# Tuning a nanobody against a YhcH/YjgK/YiaL family protein

The target is a bacterial YhcH/YjgK/YiaL family protein: MIIDTLANMELYKDFNEKIYKGLTFLKETDVATLPVGRYDIDGDAVFALVQEYETKPLDECRWEAHYKYTDIQYVVQGAEQMGYTNIAGTTKTEDRPADDVYFLVAVGDLLQVKEGFFAVFTPEDAHMPGIAIEEPKPIKKVVIKVAL

The starting nanobody, numbered sequentially along its chain: QVQLQESGGGLVQAGGSLRLSCAASGRTSSINIMGWFRKAPGKEREFVAAISWSGGSTYYADSVKGRFAFSRDNAKNTVYLQMNSLKPEDTAVYYCVADSYGYDLQRPSGSYDYWGQGTQVTVSS

The predicted pose of the binder on its target:
């Protein structure tokens, strides 16, 4: 798991080529103006999902993990808390393999992710996105899917 | 728990219009996404459209883009699918769906938490 500001993206240049390609898209594209939808960066290997929603109380959020893709979750406008723990010691409760997602019972830490910051969640990272800091508020987020 | 009730289906001639409604009840504050799927005879279930519950952003399958409009009313417990320029290929049972955990509007699979019972749309040539 990584949390950092997009301004520090050059620290990750040699970490993973596809992740850096995703970060480069975030830097070079005015994502604040993009409509909700999918945008291909490198076909199915790297693509962006532009999302808009309202954050929720913690008790309405769920722990999830992925099988095939690493997430880069970038906050464009607003802020949310994201839960994090490693999948070791978690318990799968529901499986949606066609959507590359499964749900978990987990105990972890809450991290605030605000405008201009990104989090990287690999298949080893259980995460709980969309948590309201105080009251539910609108957020714009880009999720870059990076194939393993 | 969320319950979904579709209405507004029926028979219409090609080129015509229909408006589908989906009323949500129960714990509607937990809903992130509403959507529509359709099932035609001899075909697999097909994604039609999705809407962000709170933000009102929409996403459409290519086969309906520009002809269908998905909206939410001011009461925030009912969504509408306005279907214009209908074709015989649009004939299907249309299902309202809701998800409490996902935020991705592009979910072509049927992995939504809640499903309505369906409403029949028939487009005659």
């Amino acid at each position: 798991m990584i949390i950092d500001t997009l301004a520090n993206m050059e620290l990750y240049k040699d970490f993973n080529e596809k992740i850096y390609k995703g970060l480069t898209f975030l830097k070079e594209t005015d994502v604040a103006t993009l409509p909700v939808g999918r945008y291909d960066i490198d076909g199915d290997a790297v693509f962006a999902l532009v999302q808009e929603y309202e954050t929720k109380p913690l008790d309405e959020c769920r722990w999830e993990a992925h099988y095939k893709y690493t997430d880069i979750q970038y906050v464009v406008q607003g802020a949310e808390q994201m839960g994090y723990t490693n999948i070791a010691g978690t318990t799968k409760t529901e499986d949606r393999p066609a959507d590359d997602v499964y749900f978990l019972v987990a105990v972890g830490d809450l991290l605030q992710v605000k405008e201009g910051f990104f989090a990287v969640f690999t298949p080893e990272d259980a995460h709980m996105p969309g948590i309201a800091i105080e009251e539910p508020k609108p957020i714009k987020k880009v999720v870059i899917k990076v194939a393993l | 728990q969320v319950q979904l009730q579709e209405s507004g289906g029926g028979l219409v001639q090609a080129g015509g219009s229909l408006r589908l409604s989906c009323a949500a009840s129960g714990r509607t504050s937990s809903i992130n996404i509403m959507g529509w799927f359709r099932k035609a005879p001899g075909k697999e279930r097909e994604f039609v459209a999705a809407i962000s519950w709170s933000g009102g952003s929409t996403y459409y399958a290519d086969s309906v883009k520009g002809r269908f409009a998905f909206s939410r009313d001011n009461a925030k417990n009912t969504v509408y699918l306005q279907m214009n320029s209908l074709k015989p290929e649009d004939t299907a049972v249309y299902y309202c769906v809701a998800d409490s955990y996902g935020y991705d509007l592009q979910r072509p699979s049927g992995s939504y938490d809640y499903w309505g019972q369906g409403t029949q749309v028939t487009v005659s040539s």

Every structure and binding effect here comes from prediction, and none has been measured.

## CDR2 and CDR3 at the target's strands

The first round changes aspartate 99 to phenylalanine and aspartate 104 to tryptophan, both in CDR3, and predicted recognition of the target deteriorates sharply. The binder's Asp99 had formed a salt bridge with the target's Arg96, while Asp104 lay against its Leu49. The variant has no reliable pose. Lost charge pairing or added bulk could be responsible.

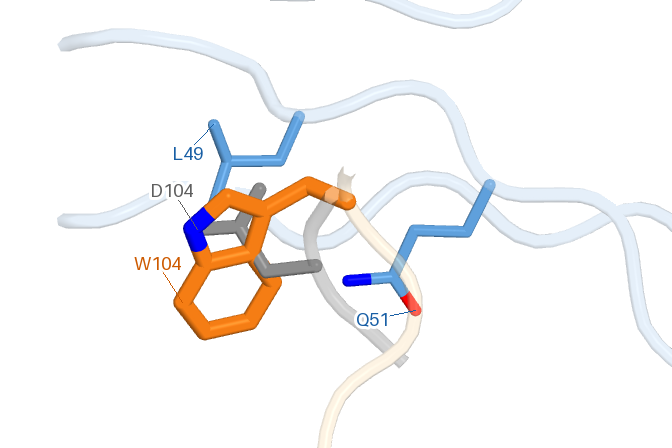
Aspartate 104 to tryptophan near the target's Leu49 and Gln51, with the old side chain gray, the new one orange and target residues blue. Each close-up shows one of several predicted models, with close polar atoms joined by dashes; the text follows the consensus of the predictions, so the two can differ.

Changing serine 57 to proline in CDR2 is a predicted loss for binding. Ser57 rests on the target's Val36 and hydrogen-bonds to its Glu52. Proline cannot donate that bond, which may be why the model finds no convincing placement.

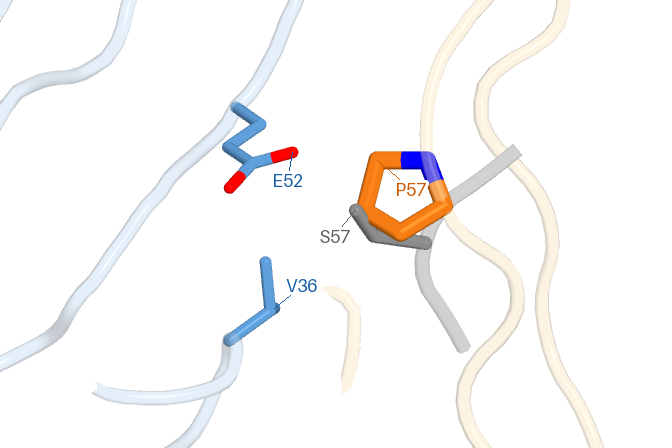
Serine 57 to proline, with the target's Val36 and Glu52.

After serine 100 becomes glycine in CDR3, the expected affinity is lower and the pose uncertain. Ser100 only grazes the target's Lys56, so contacts explain little. Glycine may make the loop too flexible.

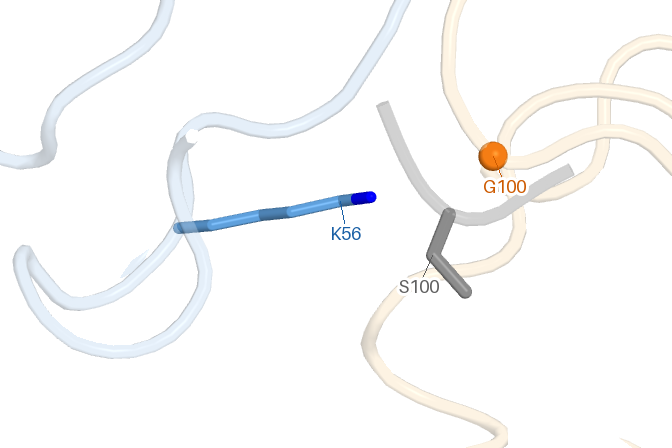
Serine 100 to glycine, with the target's Lys56.

Next comes tyrosine 103 to leucine, a variant predicted to bind less tightly than the working design, still the starting nanobody. The binder's Tyr103 lies against the target's Tyr53. Leucine leaves no dependable pose, suggesting that greasiness alone cannot replace the tyrosine.

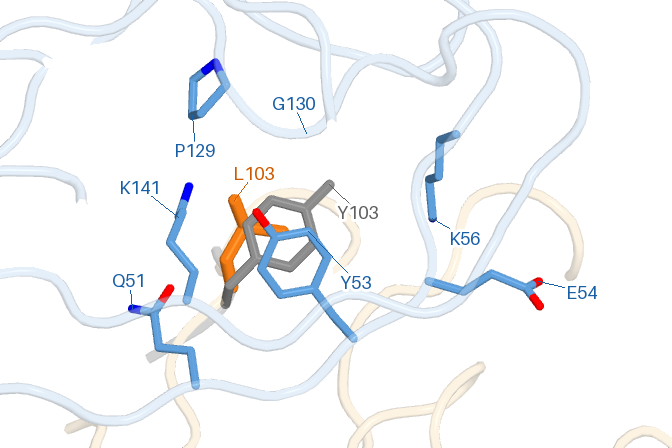
Tyrosine 103 to leucine, with target residues including Gln51, Tyr53 and Lys56.

What serine 52 to lysine and tyrosine 103 to phenylalanine together do to predicted binding is reduce it greatly. The binder's Ser52, in CDR2, had hydrogen-bonded to the backbone of the target's Glu52, a close approach that may not accommodate lysine. Phenylalanine keeps the ring that met the target's Tyr53 but drops the hydroxyl. The pose is unresolved, and neither change can be blamed alone.

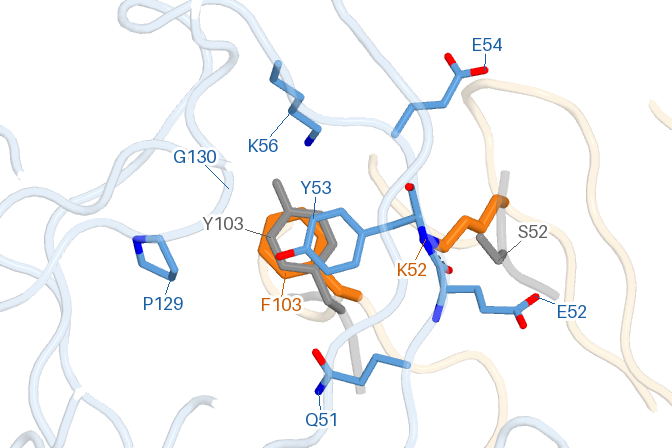
Serine 52 to lysine and tyrosine 103 to phenylalanine, with target residues including Glu52 and Tyr53.

Following tyrosine 103 to histidine and aspartate 104 to serine, the modelled complex is much less stable. Both side chains shrink, possibly weakening their packing on the target's Tyr53 and Leu49, though no trustworthy pose emerges to check this.

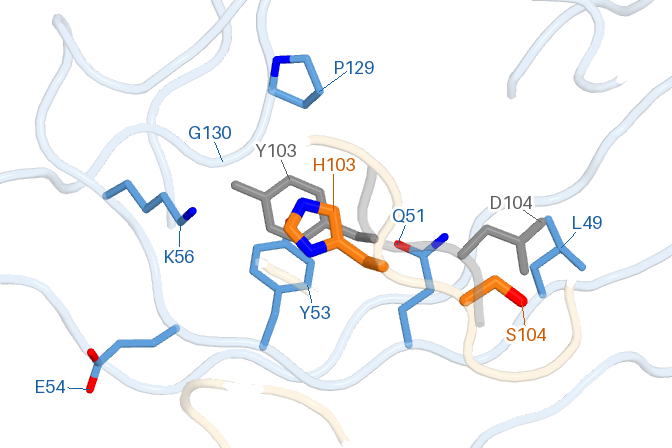
Tyrosine 103 to histidine and aspartate 104 to serine, with target residues including Leu49 and Tyr53.

## Around the target's Glu52 to Arg62

With serine 30 changed to asparagine in CDR1, predicted recognition continues essentially unaltered. Ser30 made a backbone hydrogen bond to the target's Lys56, whereas asparagine just brushes Lys56 and Glu60. That bond seems dispensable, but the change brings no advantage and is dropped.

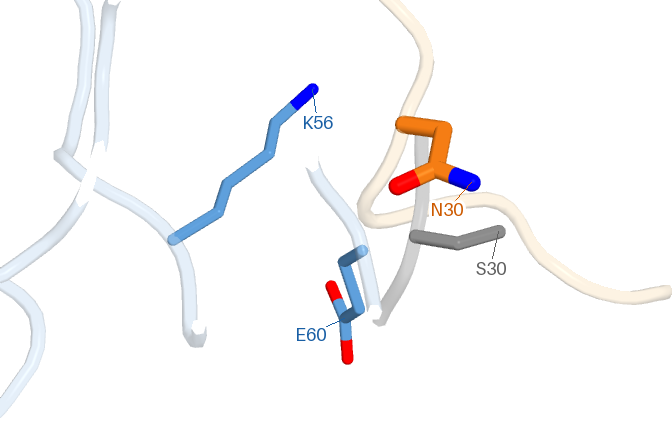
Serine 30 to asparagine, with the target's Lys56 and Glu60.

Tyrosine 101 to isoleucine in CDR3 is a computed loss for binding. The binder's Tyr101 presses against the target's Arg62 and Phe103, and a flat ring suits both arginine and aromatic partners. Shorter, branched isoleucine probably cannot cover that surface, and the model cannot place the variant with confidence.

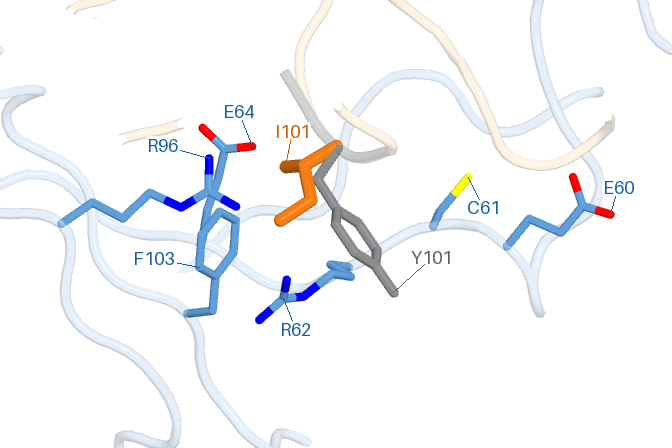
Tyrosine 101 to isoleucine, laid onto the earlier design's pose, with target residues including Arg62 and Phe103.

After glycine 55 becomes alanine in CDR2, the predicted affinity is much higher. Glycine had no consistent contact, but alanine nestles against the target's Glu52 and Tyr53, and the binder's Ser57 now packs against Glu52 too. The methyl group plausibly fills a small gap while steadying the loop. Ala55 joins the working design.

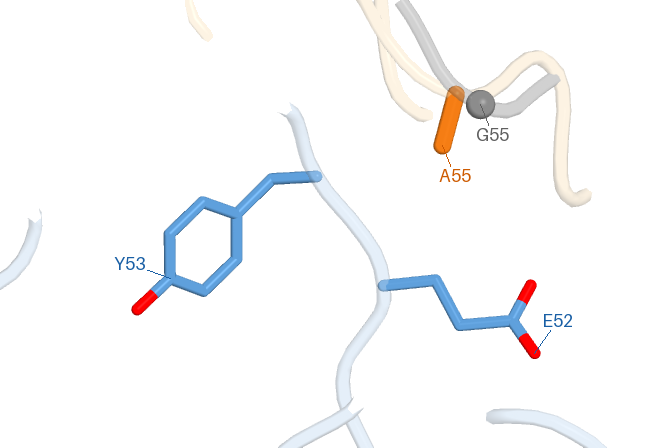
Glycine 55 to alanine, with the target's Glu52 and Tyr53.

The isoleucine 31 to aspartate variant is expected to bind far less tightly than this working design. Ile31, in CDR1, skims the target's Lys56. Aspartate might seem a natural partner for lysine, yet it makes no lasting contact, and the binder's Asn32 loses its hydrogen bond to Lys56. New packing of the binder's Tyr59 on Gly37 and Tyr103 on Lys56 does not compensate. Isoleucine may help hold CDR1 in shape.

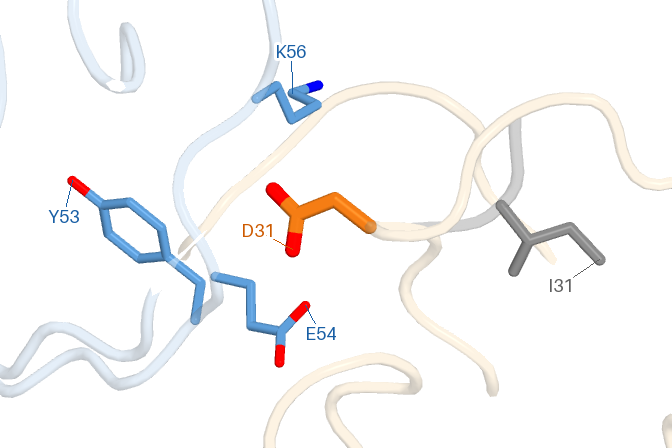
Isoleucine 31 to aspartate, with the old binder laid onto the new pose and the target's Tyr53, Glu54 and Lys56.

Changing serine 29 to threonine does essentially nothing to predicted binding. Light contact with the target's Lys56 and Glu60 gives way to a backbone hydrogen bond with Lys56. As at position 30, such a bond appears to count for little, and serine stays.

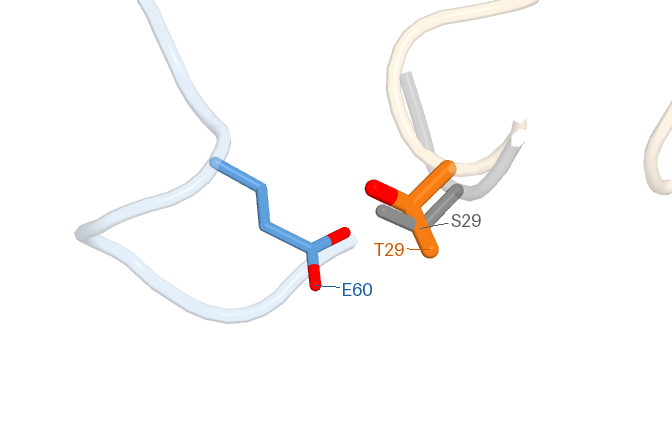
Serine 29 to threonine, with the target's Glu60.

## The target's Arg96 and the stretch from Val36 to Arg38

Following proline 108 to threonine and aspartate 113 to valine, both in CDR3, the modelled complex is more stable. Position 108 has no steady target contact before or after. Asp113 had a salt bridge with the target's Arg96 but also sat near its like-charged Glu94, while valine only grazes Arg96. The binder's Arg107 also loses a salt bridge to the target's Asp99. Relieved repulsion or a better loop shape might outweigh these losses, but neither change is tested alone. Both are carried forward.

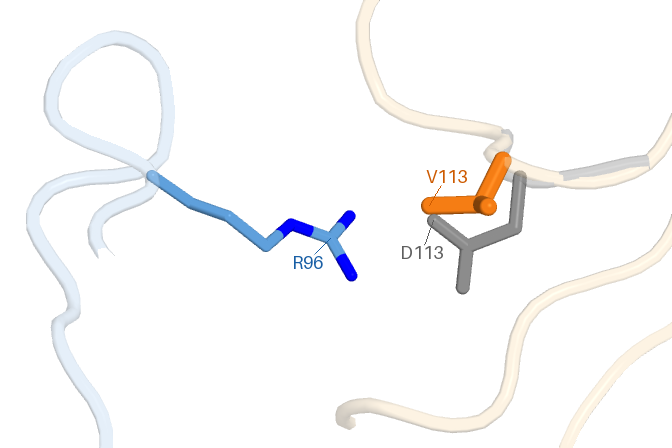
Aspartate 113 to valine, with the target's Arg96.

When alanine 55 becomes valine and tyrosine 59 becomes phenylalanine in CDR2, predicted recognition stays about the same. Valine keeps the contacts with the target's Glu52 and Tyr53 and reaches Glu54, while either ring at 59 only brushes its Val36. The extra contact brings no net benefit in this pairing, and neither change is kept.

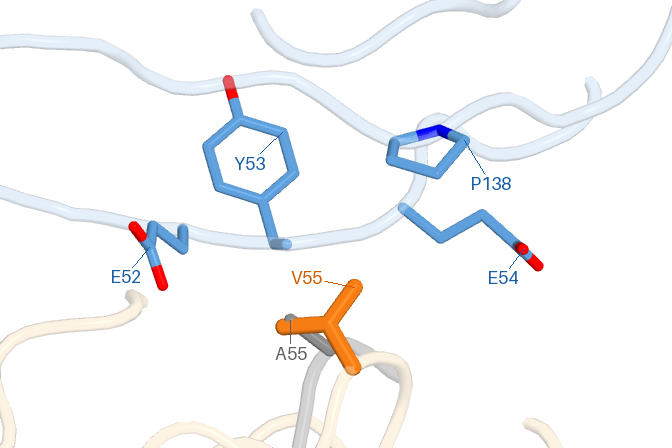
Alanine 55 to valine, with the target's Glu52, Tyr53, Glu54 and Pro138.

Serine 57 to isoleucine is a large predicted loss for binding. Ser57 packs against the target's Val36 and Glu52 and hydrogen-bonds to the latter. Isoleucine might suit Val36, but it adds bulk and offers the glutamate no hydroxyl. As with proline, no credible pose remains.

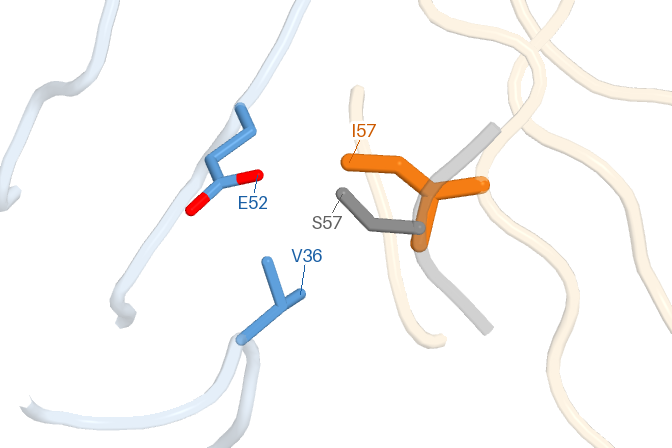
Serine 57 to isoleucine, with the target's Val36 and Glu52.

After serine 111 becomes alanine in CDR3, the expected affinity is lower. The backbone hydrogen bond to the target's Arg96 survives, but the bond to the target's Asp99 disappears. That points to the serine hydroxyl as the useful part.

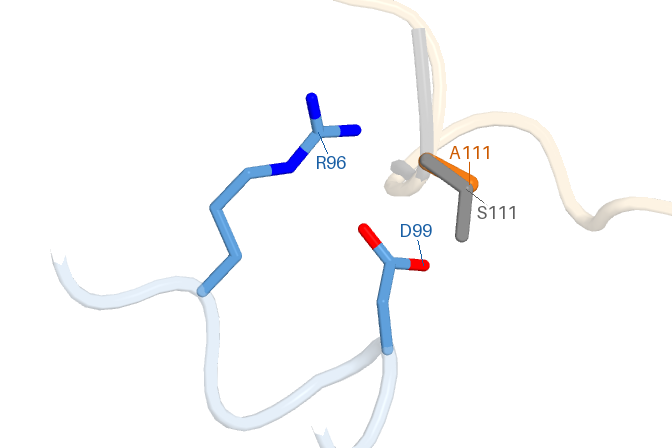
Serine 111 to alanine, with the target's Arg96 and Asp99.

The glutamine 106 to serine variant is predicted to bind more tightly than the working design. Gln106, in CDR3, lay against the target's Gly37 and Arg38 and hydrogen-bonded to the Arg38 backbone. Serine keeps only the Gly37 contact, and the binder's Tyr59 now settles on Gly37 too. A smaller side chain may let the surfaces fit more closely. Ser106 is kept.

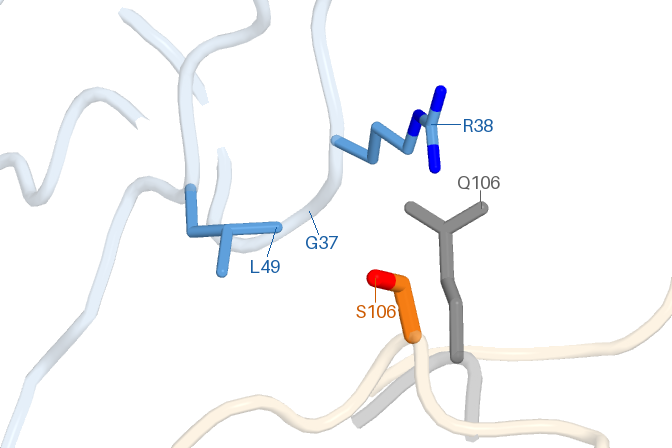
Glutamine 106 to serine, with the target's Gly37, Arg38 and Leu49.

Changing serine 57 to methionine greatly reduces predicted binding. Methionine still packs against the target's Val36 and Glu52, but the hydrogen bond is gone. The binder's Ser52 and Ala55 also lose their hold on Glu52, and its Tyr101 trades the target's Arg96 for Glu64. Together with proline and isoleucine, this suggests the site needs a small hydrogen-bond donor.

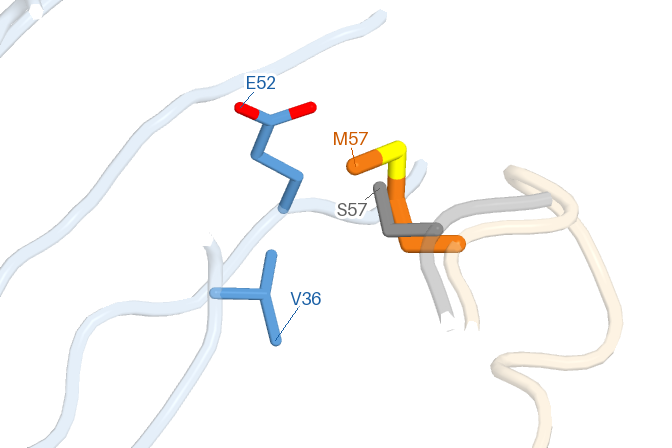
Serine 57 to methionine, with the target's Val36 and Glu52.

## What this target wants

The best design combines glycine 55 to alanine, glutamine 106 to serine, proline 108 to threonine and aspartate 113 to valine. It has a confidently modelled interface and is predicted to bind far better than the starting nanobody.

Its sequence is: QVQLQESGGGLVQAGGSLRLSCAASGRTSSINIMGWFRKAPGKEREFVAAISWSAGSTYYADSVKGRFAFSRDNAKNTVYLQMNSLKPEDTAVYYCVADSYGYDLSRTSGSYVYWGQGTQVTVSS

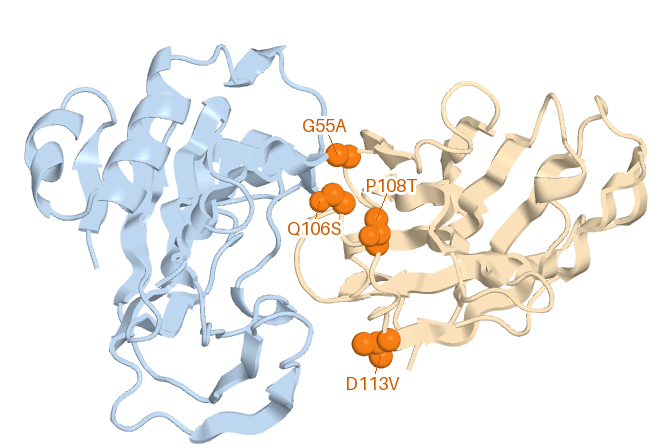
The whole final complex, with the target pale blue, the binder pale orange and side chains that differ from the start as orange spheres.

In CDR2, the predictions favor small side chains along the target's Glu52 to Glu54: serines at 52, 54 and 57 for hydrogen bonds, and alanine at 55 for packing.

In CDR3, they favor tyrosine at 101 against the target's Arg96, Val101 and Phe103, and tyrosine at 103 against its Gln51 and Tyr53. Position 106 does better with compact serine beside the target's Gly37, and 111 with a hydroxyl for the target's Asp99. Thr108 and Val113 are supported only as a pair. The binder's Asp99 and Asp104 remain at the target's Arg96 and Leu49, though neither was changed alone.

In CDR1, positions 29 and 30 tolerate the modest polar swaps tried, while Asn32 supplies a hydrogen bond to the target's Lys56.

The predictions argue against hydrophobic residues at binder position 57, aliphatic replacements for Tyr101 or Tyr103, glycine at 100 and aspartate at 31.